Scientist: A lone tryptophan sits in a loop at this largely helical site on our target, a bacterial L-rhamnose mutarotase. The binder is a nanobody, and numbering runs sequentially along each chain.

The target sequence is: MKRIGMVIGLRDEHEAEYRRLHAGEGVRDLLAQANIRNFTIYLTRFPDGQLYEFAHYEYVGADYEGDMARLAAHPRNIEWLKMCDPMQVPLPGSDGWTVMEEVYHND

The starting nanobody is: QWQLVESGGGLVQAGGSLRLSCTASGFISRNSFMGWYRQTAGNEREWVAFITSSGKIYYADSVEGRFTISRDNAKNTVYLQMNSLKPEDTAVYYCAALELGPVYLYVKAYWGQGTPVTVSS

Predicted structure:
């Protein structure tokens, strides 16, 4: 099992639309097919005034690179990410989500 | 940024072979995939084969064992060797380059214009 933690900014003017899109079906079927489980996004505003998304998911497959490659190449996923991309604000030095280091896990 | 030009399509009899090529103008980043998709009228485009930035190769189940993808980095060119062609392989074939972010949650796709392939029975 792989655990992925990641962070990205969210534009204030897009918060309502972002929430609405993620309340729907989106690409949940494609994520499940890629062996992604428990994909959870938390949203909070930092003291600097910026909204940040903190997300976590678990990967339960056998070939992470292959499953992620097939997900990334899926046309519906490409269009989904294209829709979400302008709503988000990558941290400096990143083109998208910033992967965080796992420092603690308790079963 | 990326321009992709496909060639090699055409008419071929079932059981025959074709070799598609795709030349990219632009920089192939270390974190990009190149590959092939196909589309029939009225249907969604489907992926066929691709090479990841690490050099791993993936095929759709319907073409595995019959199609071979390869890449010539010196020429910024990717090839699709299609053997044992079936009428079901008839489609417009599109070259694609995908620029990827970390954990594959950022994807920017660049498409070629397509090259038609017709496999007659």
């Amino acid at each position: 099992m792989k655990r992925i933690g990641m962070v990205i900014g969210l534009r204030d003017e897009h918060e309502a639309e972002y929430r609405r899109l993620h309340a729907g079906e989106g690409v949940r079927d494609l994520l499940a097919q890629a062996n992604i489980r428990n994909f959870t996004i938390y949203l909070t505003r930092f003291p600097d005034g910026q909204l940040y998304e903190f997300a976590h998911y678990e990967y339960v497959g056998a070939d992470y690179e292959g499953d992620m490659a097939r997900l990334a190449a899926h046309p519906r996923n490409i269009e989904w990410l294209k829709m979400c991309d302008p709503m988000q604000v990558p941290l400096p030095g990143s083109d998208g989500w910033t992967v965080m280091e796992e420092v603690y896990h308790n079963d | 940024q990326w321009q992709l030009v496909e060639s090699g399509g055409g008419l071929v009899q079932a059981g025959g072979s074709l070799r598609l090529s795709c030349t990219a103008s632009g920089f192939i980043s270390r974190n990009s995939f190149m590959g092939w998709y196909r589309q029939t009228a009225g249907n969604e485009r489907e992926w066929v084969a691709f090479i990841t930035s690490s050099g791993k190769i993936y095929y759709a189940d319907s073409v595995e064992g019959r199609f071979t993808i390869s890449r010539d980095n010196a020429k910024n060119t990717v090839y699709l060797q299609m053997n044992s062609l079936k009428p079901e392989d008839t489609a417009v074939y599109y070259c694609a380059a995908l620029e990827l972010g970390p954990v594959y949650l950022y994807v920017k796709a660049y498409w070629g214009q397509g090259t038609p392939v017709t496999v007659s029975s």

How do they meet?

Colleague: Every structure and outcome here is computed, with nothing measured. The binder's CDR1, CDR2 and nearby framework lie against a helical stretch from target Glu65 to Pro75. CDR3 touches that stretch too, and reaches target Met6, Leu81 and the tryptophan, Trp97.

Scientist: The first trial is Y104K in CDR3, where the tyrosine rests against target Met68 and Ala72. What happens?

Colleague: It is expected to hurt badly, and no reliable bound arrangement emerges. Those target side chains are nonpolar, so a charged, flexible lysine is probably a poor substitute for a ring.

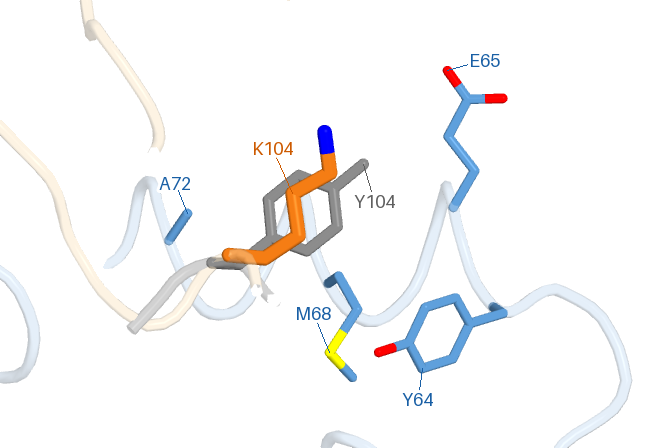
Y104K near target Met68 and Ala72, with the old side chain gray, the new one orange and target residues blue. In every panel, a dashed line is a polar contact in that particular model; the text follows the consensus of the predictions, so the two can differ.

Scientist: What about F50Y/Y58L/L105F/Y106V? In CDR2, Phe50 touches target Ala69, Arg70 and Ala73, while Tyr58 meets target Arg70 and hydrogen-bonds to the Gly66 backbone. In CDR3, Leu105 touches target Met6 and Trp97, and Tyr106 target Asp85 and Asp95.

Colleague: Predicted binding is about the same, so we keep the starting design. Binder Phe105 adds target Phe39 and Leu81, but the Gly66 bond disappears, as does binder Lys56's salt bridge to target Glu65. The gains and losses may cancel.

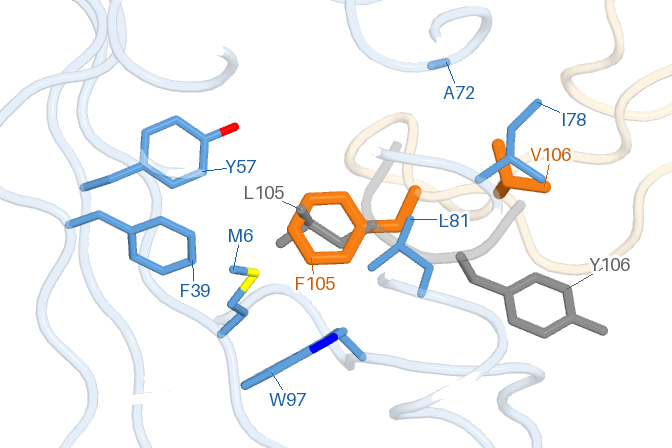
L105F/Y106V near target Met6, Phe39, Ala72, Leu81 and Trp97.

Scientist: And F50W/Y58Q/Y104W, changing the binder rings that lie along target Gly66 to Ala73?

Colleague: That is expected to hurt. Binder Trp104 spreads onto target Glu65 and Ala69, and binder Gln58 hydrogen-bonds to target Arg70, but binder Thr52 and Ser54 lose their hydrogen bonds to Glu65. Perhaps the bulkier rings disturb how CDR2 sits.

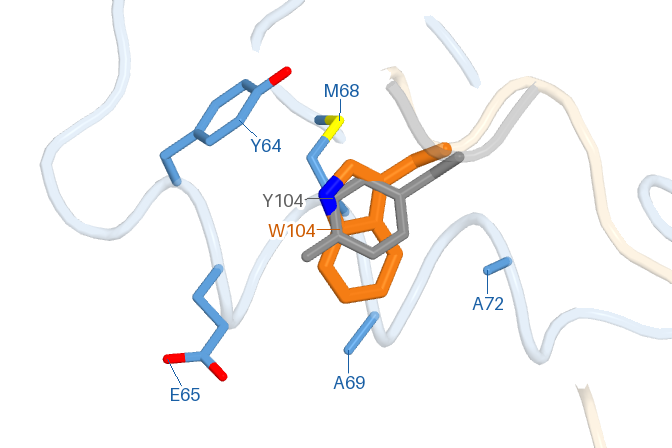
Y104W near target Glu65, Met68, Ala69 and Ala72.

Scientist: V103I/Y104V/L105I changes consecutive CDR3 residues, including Val103, which touches target Ile4 and Val99. How does it fare?

Colleague: This set is expected to hurt. Binder Ile103 reaches target Met6 and Trp97, but Val104 keeps only target Met68, and Ile105 trades target Trp97 for Phe39. Losing the broad ring at 104 is a plausible cause, though it is not isolated here.

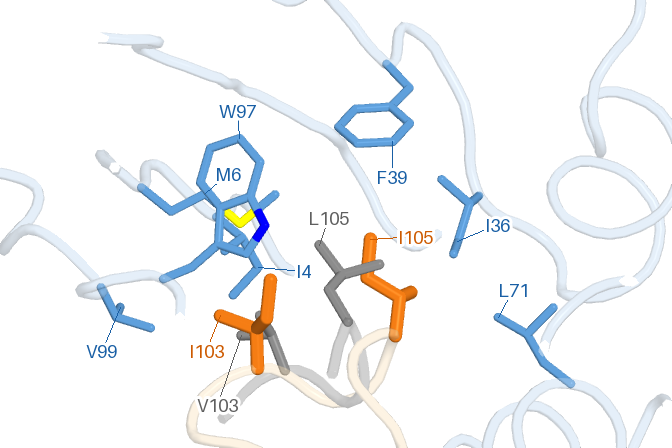
V103I/L105I near target Ile4, Met6, Phe39, Trp97 and Val99.

Scientist: Next is T52H/S54Y/K56L/V107F. Binder Thr52, Ser54 and Lys56 all make polar contacts with target Glu65, and Val107 in CDR3 sits against target Ala72 and Leu81.

Colleague: It is expected to hurt greatly, and the binder cannot be placed with confidence. Dismantling the glutamate's partners could be responsible, as could the added bulk at 107.

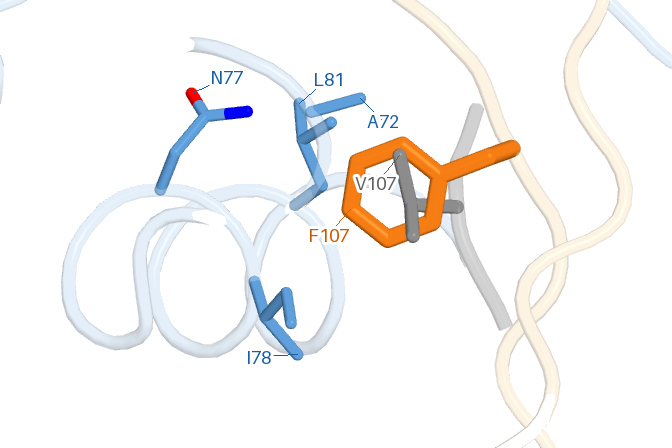
V107F near target Ala72, Asn77, Ile78 and Leu81.

Scientist: What of F50M/Y104I/L105I? The binder's original rings cover target Met68 to Ala73, and its leucine meets target Met6 and Trp97.

Colleague: These mutations are expected to hurt. Binder Met50 retains only target Ala73 and Ile104 only target Met68, while Ile105 moves to target Phe39, Tyr57 and Leu71. Aliphatic chains may cover this helix less well than the original rings.

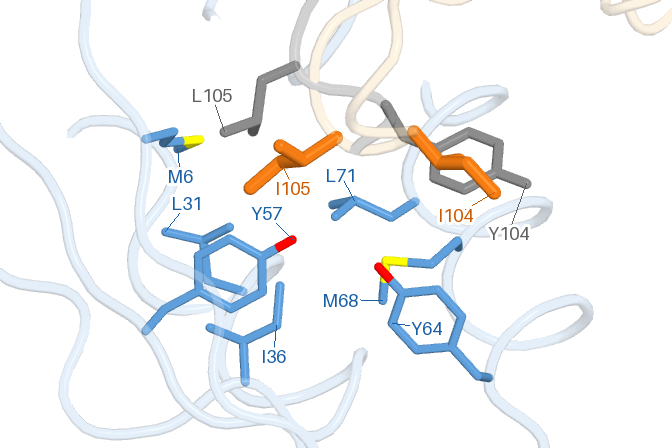
Y104I/L105I near target Met6, Tyr57, Met68 and Leu71.

Scientist: Then F33I/L100V/V103N/V107I. Phe33 in CDR1 touches target Ala69, Leu100 in CDR3 grazes target Ala72, and the binder's valines make the nonpolar contacts already described.

Colleague: Little change is expected, and nothing is carried forward. Binder Ile33 still meets target Ala69, Asn103 hydrogen-bonds to target Tyr64, Ile107 shifts to target Asp95, and Val100 has no lasting contact. The new hydrogen bond may offset lost packing.

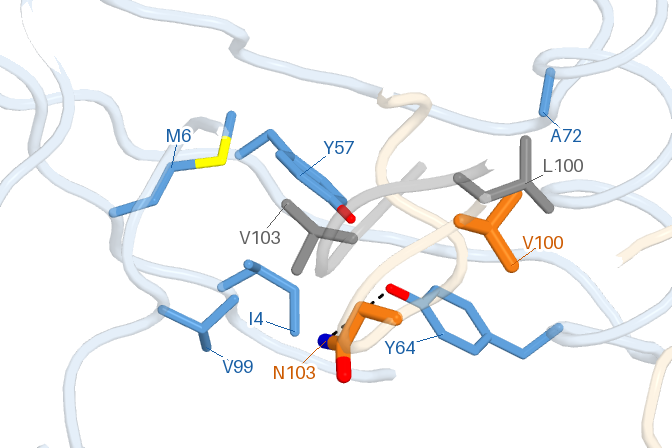
L100V/V103N near target Ile4, Tyr64, Ala72 and Val99.

Scientist: What does V107F do alone, replacing the valine against target Ala72 and Leu81?

Colleague: By itself it is expected to hurt severely. The ring keeps both neighbors and adds target Ile78, so the contacts do not explain the result. The space may suit a compact, beta-branched side chain, which would fit the tolerated isoleucine.

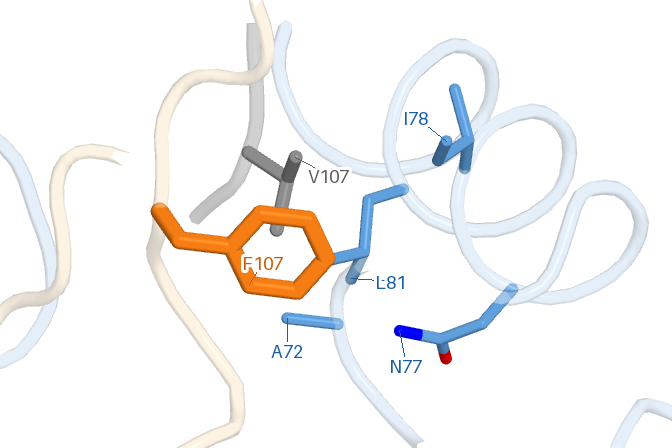
V107F beside target Ala72, Ile78 and Leu81.

Scientist: How about Y58F/P102G/V107L? Binder Tyr58 bonds to the target's Gly66 backbone, Pro102 in CDR3 brushes target Trp97 and Val99, and Val107 sits as before.

Colleague: The combination is expected to hurt a great deal. The binder shifts, its framework Tyr37 loses a hydrogen bond to the target's Ala73 backbone, and its Leu107 hardly reaches target Leu81. Leucine's different branching or glycine's flexibility might unsettle CDR3, but no single mutation can be blamed.

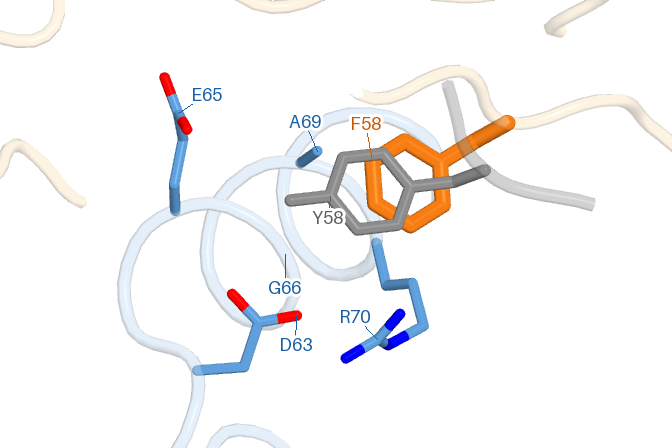
Y58F near target Gly66, Ala69 and Arg70.

Scientist: L98F/P102L/Y104F/V107L stays within CDR3. Binder Leu98 touches target Ala73, and the others have the contacts we have covered.

Colleague: This is expected to hurt heavily, leaving no dependable complex to inspect. Extra bulk at binder positions 98 and 107 could crowd the target surface, though that is only an inference.

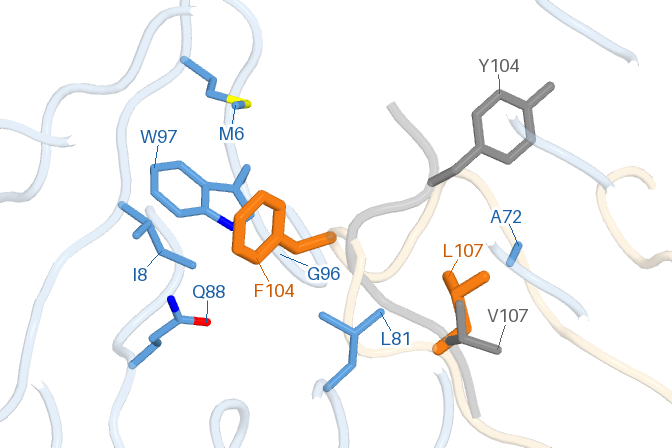
Y104F/V107L laid onto the earlier design's pose, near target Met6, Ala72, Leu81 and Trp97.

Scientist: And F50S/K56V/L98I? Binder Phe50 and Leu98 share target Ala73, and binder Lys56 pairs with target Glu65.

Colleague: It is expected to hurt badly, with the binder's placement uncertain. Serine offers little nonpolar surface and valine has no charge, so the design probably gives up helix packing and a salt bridge together.

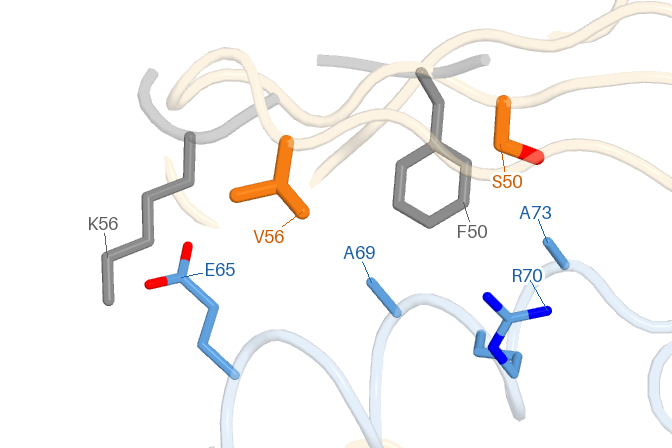
F50S/K56V near target Glu65, Ala69, Arg70 and Ala73.

Scientist: V107K puts a charge where the binder's valine meets target Ala72 and Leu81. What follows?

Colleague: The mutation is expected to hurt. Lysine leaves those residues to form a salt bridge with target Asp95, which apparently does not repay the loss of valine's nonpolar fit.

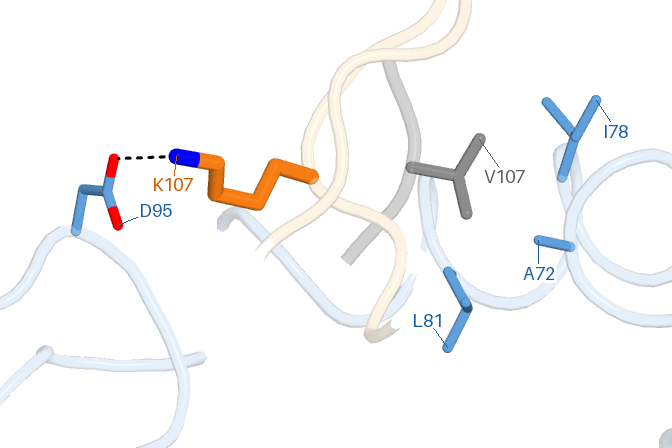
V107K near target Ala72, Leu81 and Asp95.

Scientist: Now S32Y/F33I/K56R/P102R. Ser32 in CDR1 has no stable contact, binder Phe33 touches target Ala69, Lys56 pairs with target Glu65, and Pro102 skims target Trp97 and Val99.

Colleague: Together they are expected to help, and this becomes the best design so far. Binder Arg56 forms salt bridges with both target Asp63 and Glu65. Binder Ile33 keeps Ala69, while Tyr32 and Arg102 make little or no contact. Arginine's broad charged group plausibly suits the neighboring acids, although its contribution is not isolated.

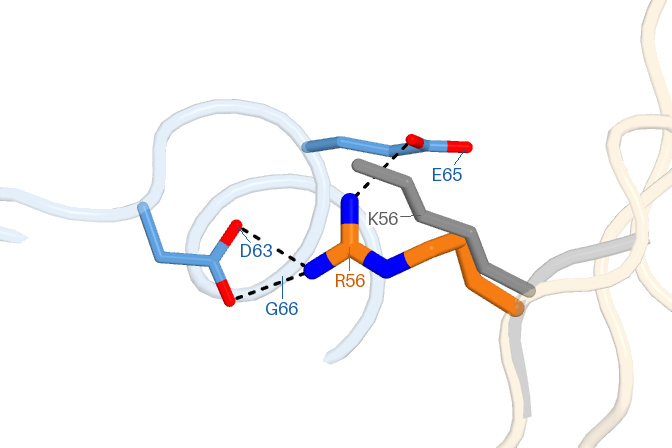
K56R near target Asp63, Glu65 and Gly66.

Scientist: On that design, what does T52L/V103N/Y104F do? Binder Thr52 now only grazes target Glu65 and Ala69, Val103 touches target Met6, Trp97 and Val99, and Tyr104 touches target Met68.

Colleague: It is expected to help, and all three are carried forward. Binder Leu52 settles against target Glu65 and Ala69, Phe104 covers target Met68 and Ala69, and Asn103 hydrogen-bonds to the target's Trp97 backbone. Fuller nonpolar cover around the small alanine may contribute, as may the new bond.

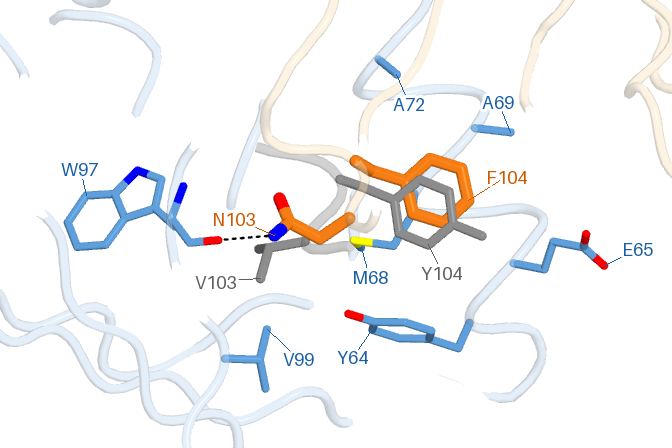
V103N/Y104F near target Met68, Ala69, Trp97 and Val99.

Scientist: Next comes L52N/G101N/Y106I. Binder Leu52 has that packing, while in CDR3 Gly101 lightly touches target Asp95 and Tyr106 lies against it.

Colleague: This trial is expected to hurt sharply. Binder Asn52 hydrogen-bonds to target Glu65, but both it and binder Phe104 lose target Ala69. Binder Ile106 turns to target Ala72 and Ile78, and Leu105 loses target Met6. The polar gain seems too small to cover the disrupted packing.

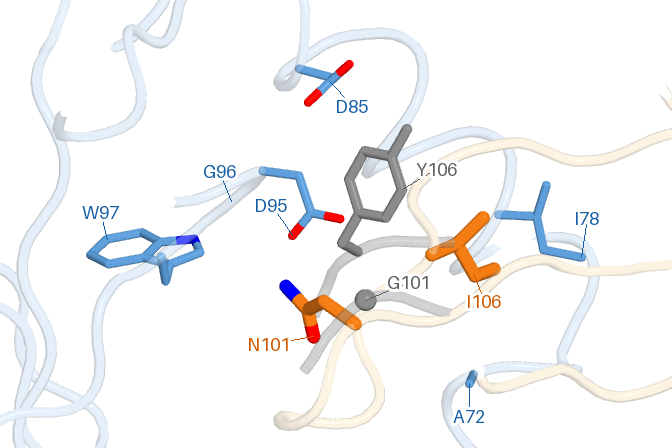
G101N/Y106I near target Ala72, Ile78, Asp95 and Trp97.

Scientist: What about Y58F alone? In the best design so far, that tyrosine hydrogen-bonds to target Asp63 and the Gly66 backbone, and leans on target Gly66 and Arg70.

Colleague: Removing the hydroxyl is expected to help, so the mutation stays. The ring gives up its hydrogen bonds but keeps its packing and adds target Ala69, while framework Trp47 gains target Ala73. A closer nonpolar fit probably outweighs those bonds. The earlier setback involving Y58F may therefore reflect its companion mutations or the different background.

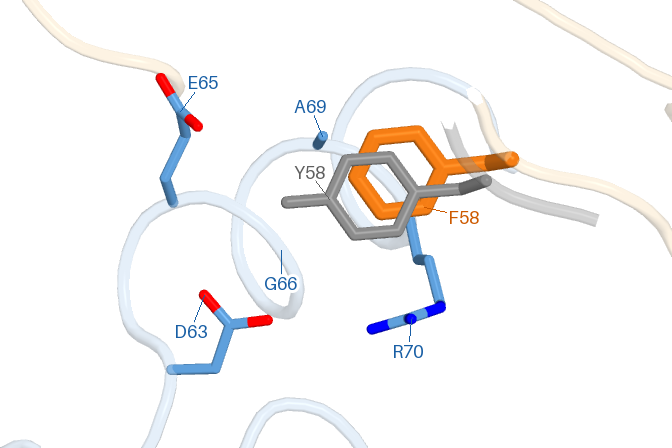
Y58F near target Asp63, Gly66, Ala69 and Arg70.

Scientist: And A109L, where the CDR3 alanine only just reaches target Ile78?

Colleague: That is expected to hurt greatly. Leucine does rest against Ile78, and binder Ser54 and Leu105 regain target Glu65 and Trp97 respectively, while binder Trp47 loses target Ala73. These contacts do not account for so large a loss.

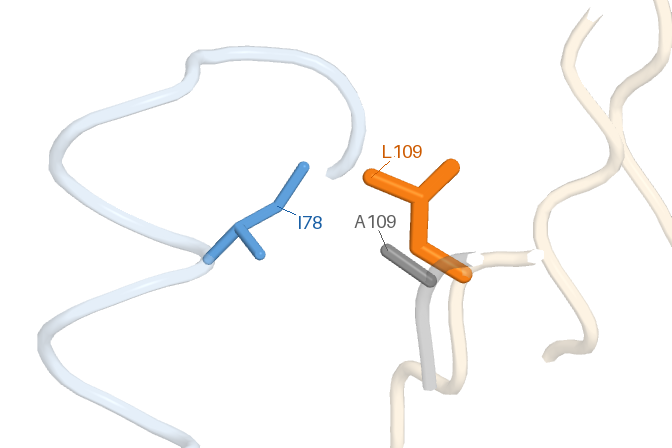
A109L beside target Ile78.

Scientist: Which design is best overall?

Colleague: The one carrying S32Y/F33I/T52L/K56R/Y58F/P102R/V103N/Y104F. It is predicted to bind far better than the start, with a confidently modelled interface.

Its sequence is: QWQLVESGGGLVQAGGSLRLSCTASGFISRNYIMGWYRQTAGNEREWVAFILSSGRIFYADSVEGRFTISRDNAKNTVYLQMNSLKPEDTAVYYCAALELGRNFLYVKAYWGQGTPVTVSS

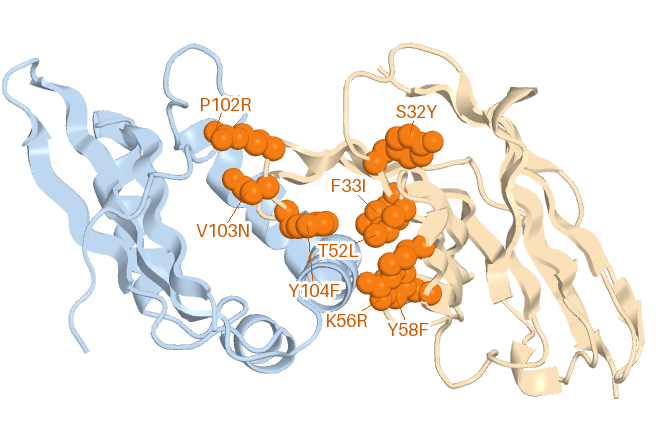
The whole final complex, with the target pale blue, the binder pale orange and side chains that differ from the start as orange spheres.

Scientist: So what does this target want from a binder?

Colleague: The predictions favor nonpolar cover over the target helix around Ala69 and Ala73. The binder supplies it with phenylalanines at 50, 58 and 104, supported by Ile33, Trp47, Leu52 and Leu98. Polar anchors flank that patch: binder Arg56 pairs with target Asp63 and Glu65, and binder Tyr37 and Asn103 bond to the target backbone at Ala73 and Trp97 respectively. Binder Leu105 and Tyr106 extend the packing to target Met6 and Asp95. Of the kept mutations, only Y58F is isolated, so the others are supported as groups.

The predictions also favor keeping binder Val107 and Ala109 small. They argue against lysine at 104 or 107, phenylalanine at 107 and leucine at 109, and more tentatively against removing the rings at 50 and 104 or the charge at 56. An added contact or salt bridge is not enough here, and the side chain's shape seems to matter more.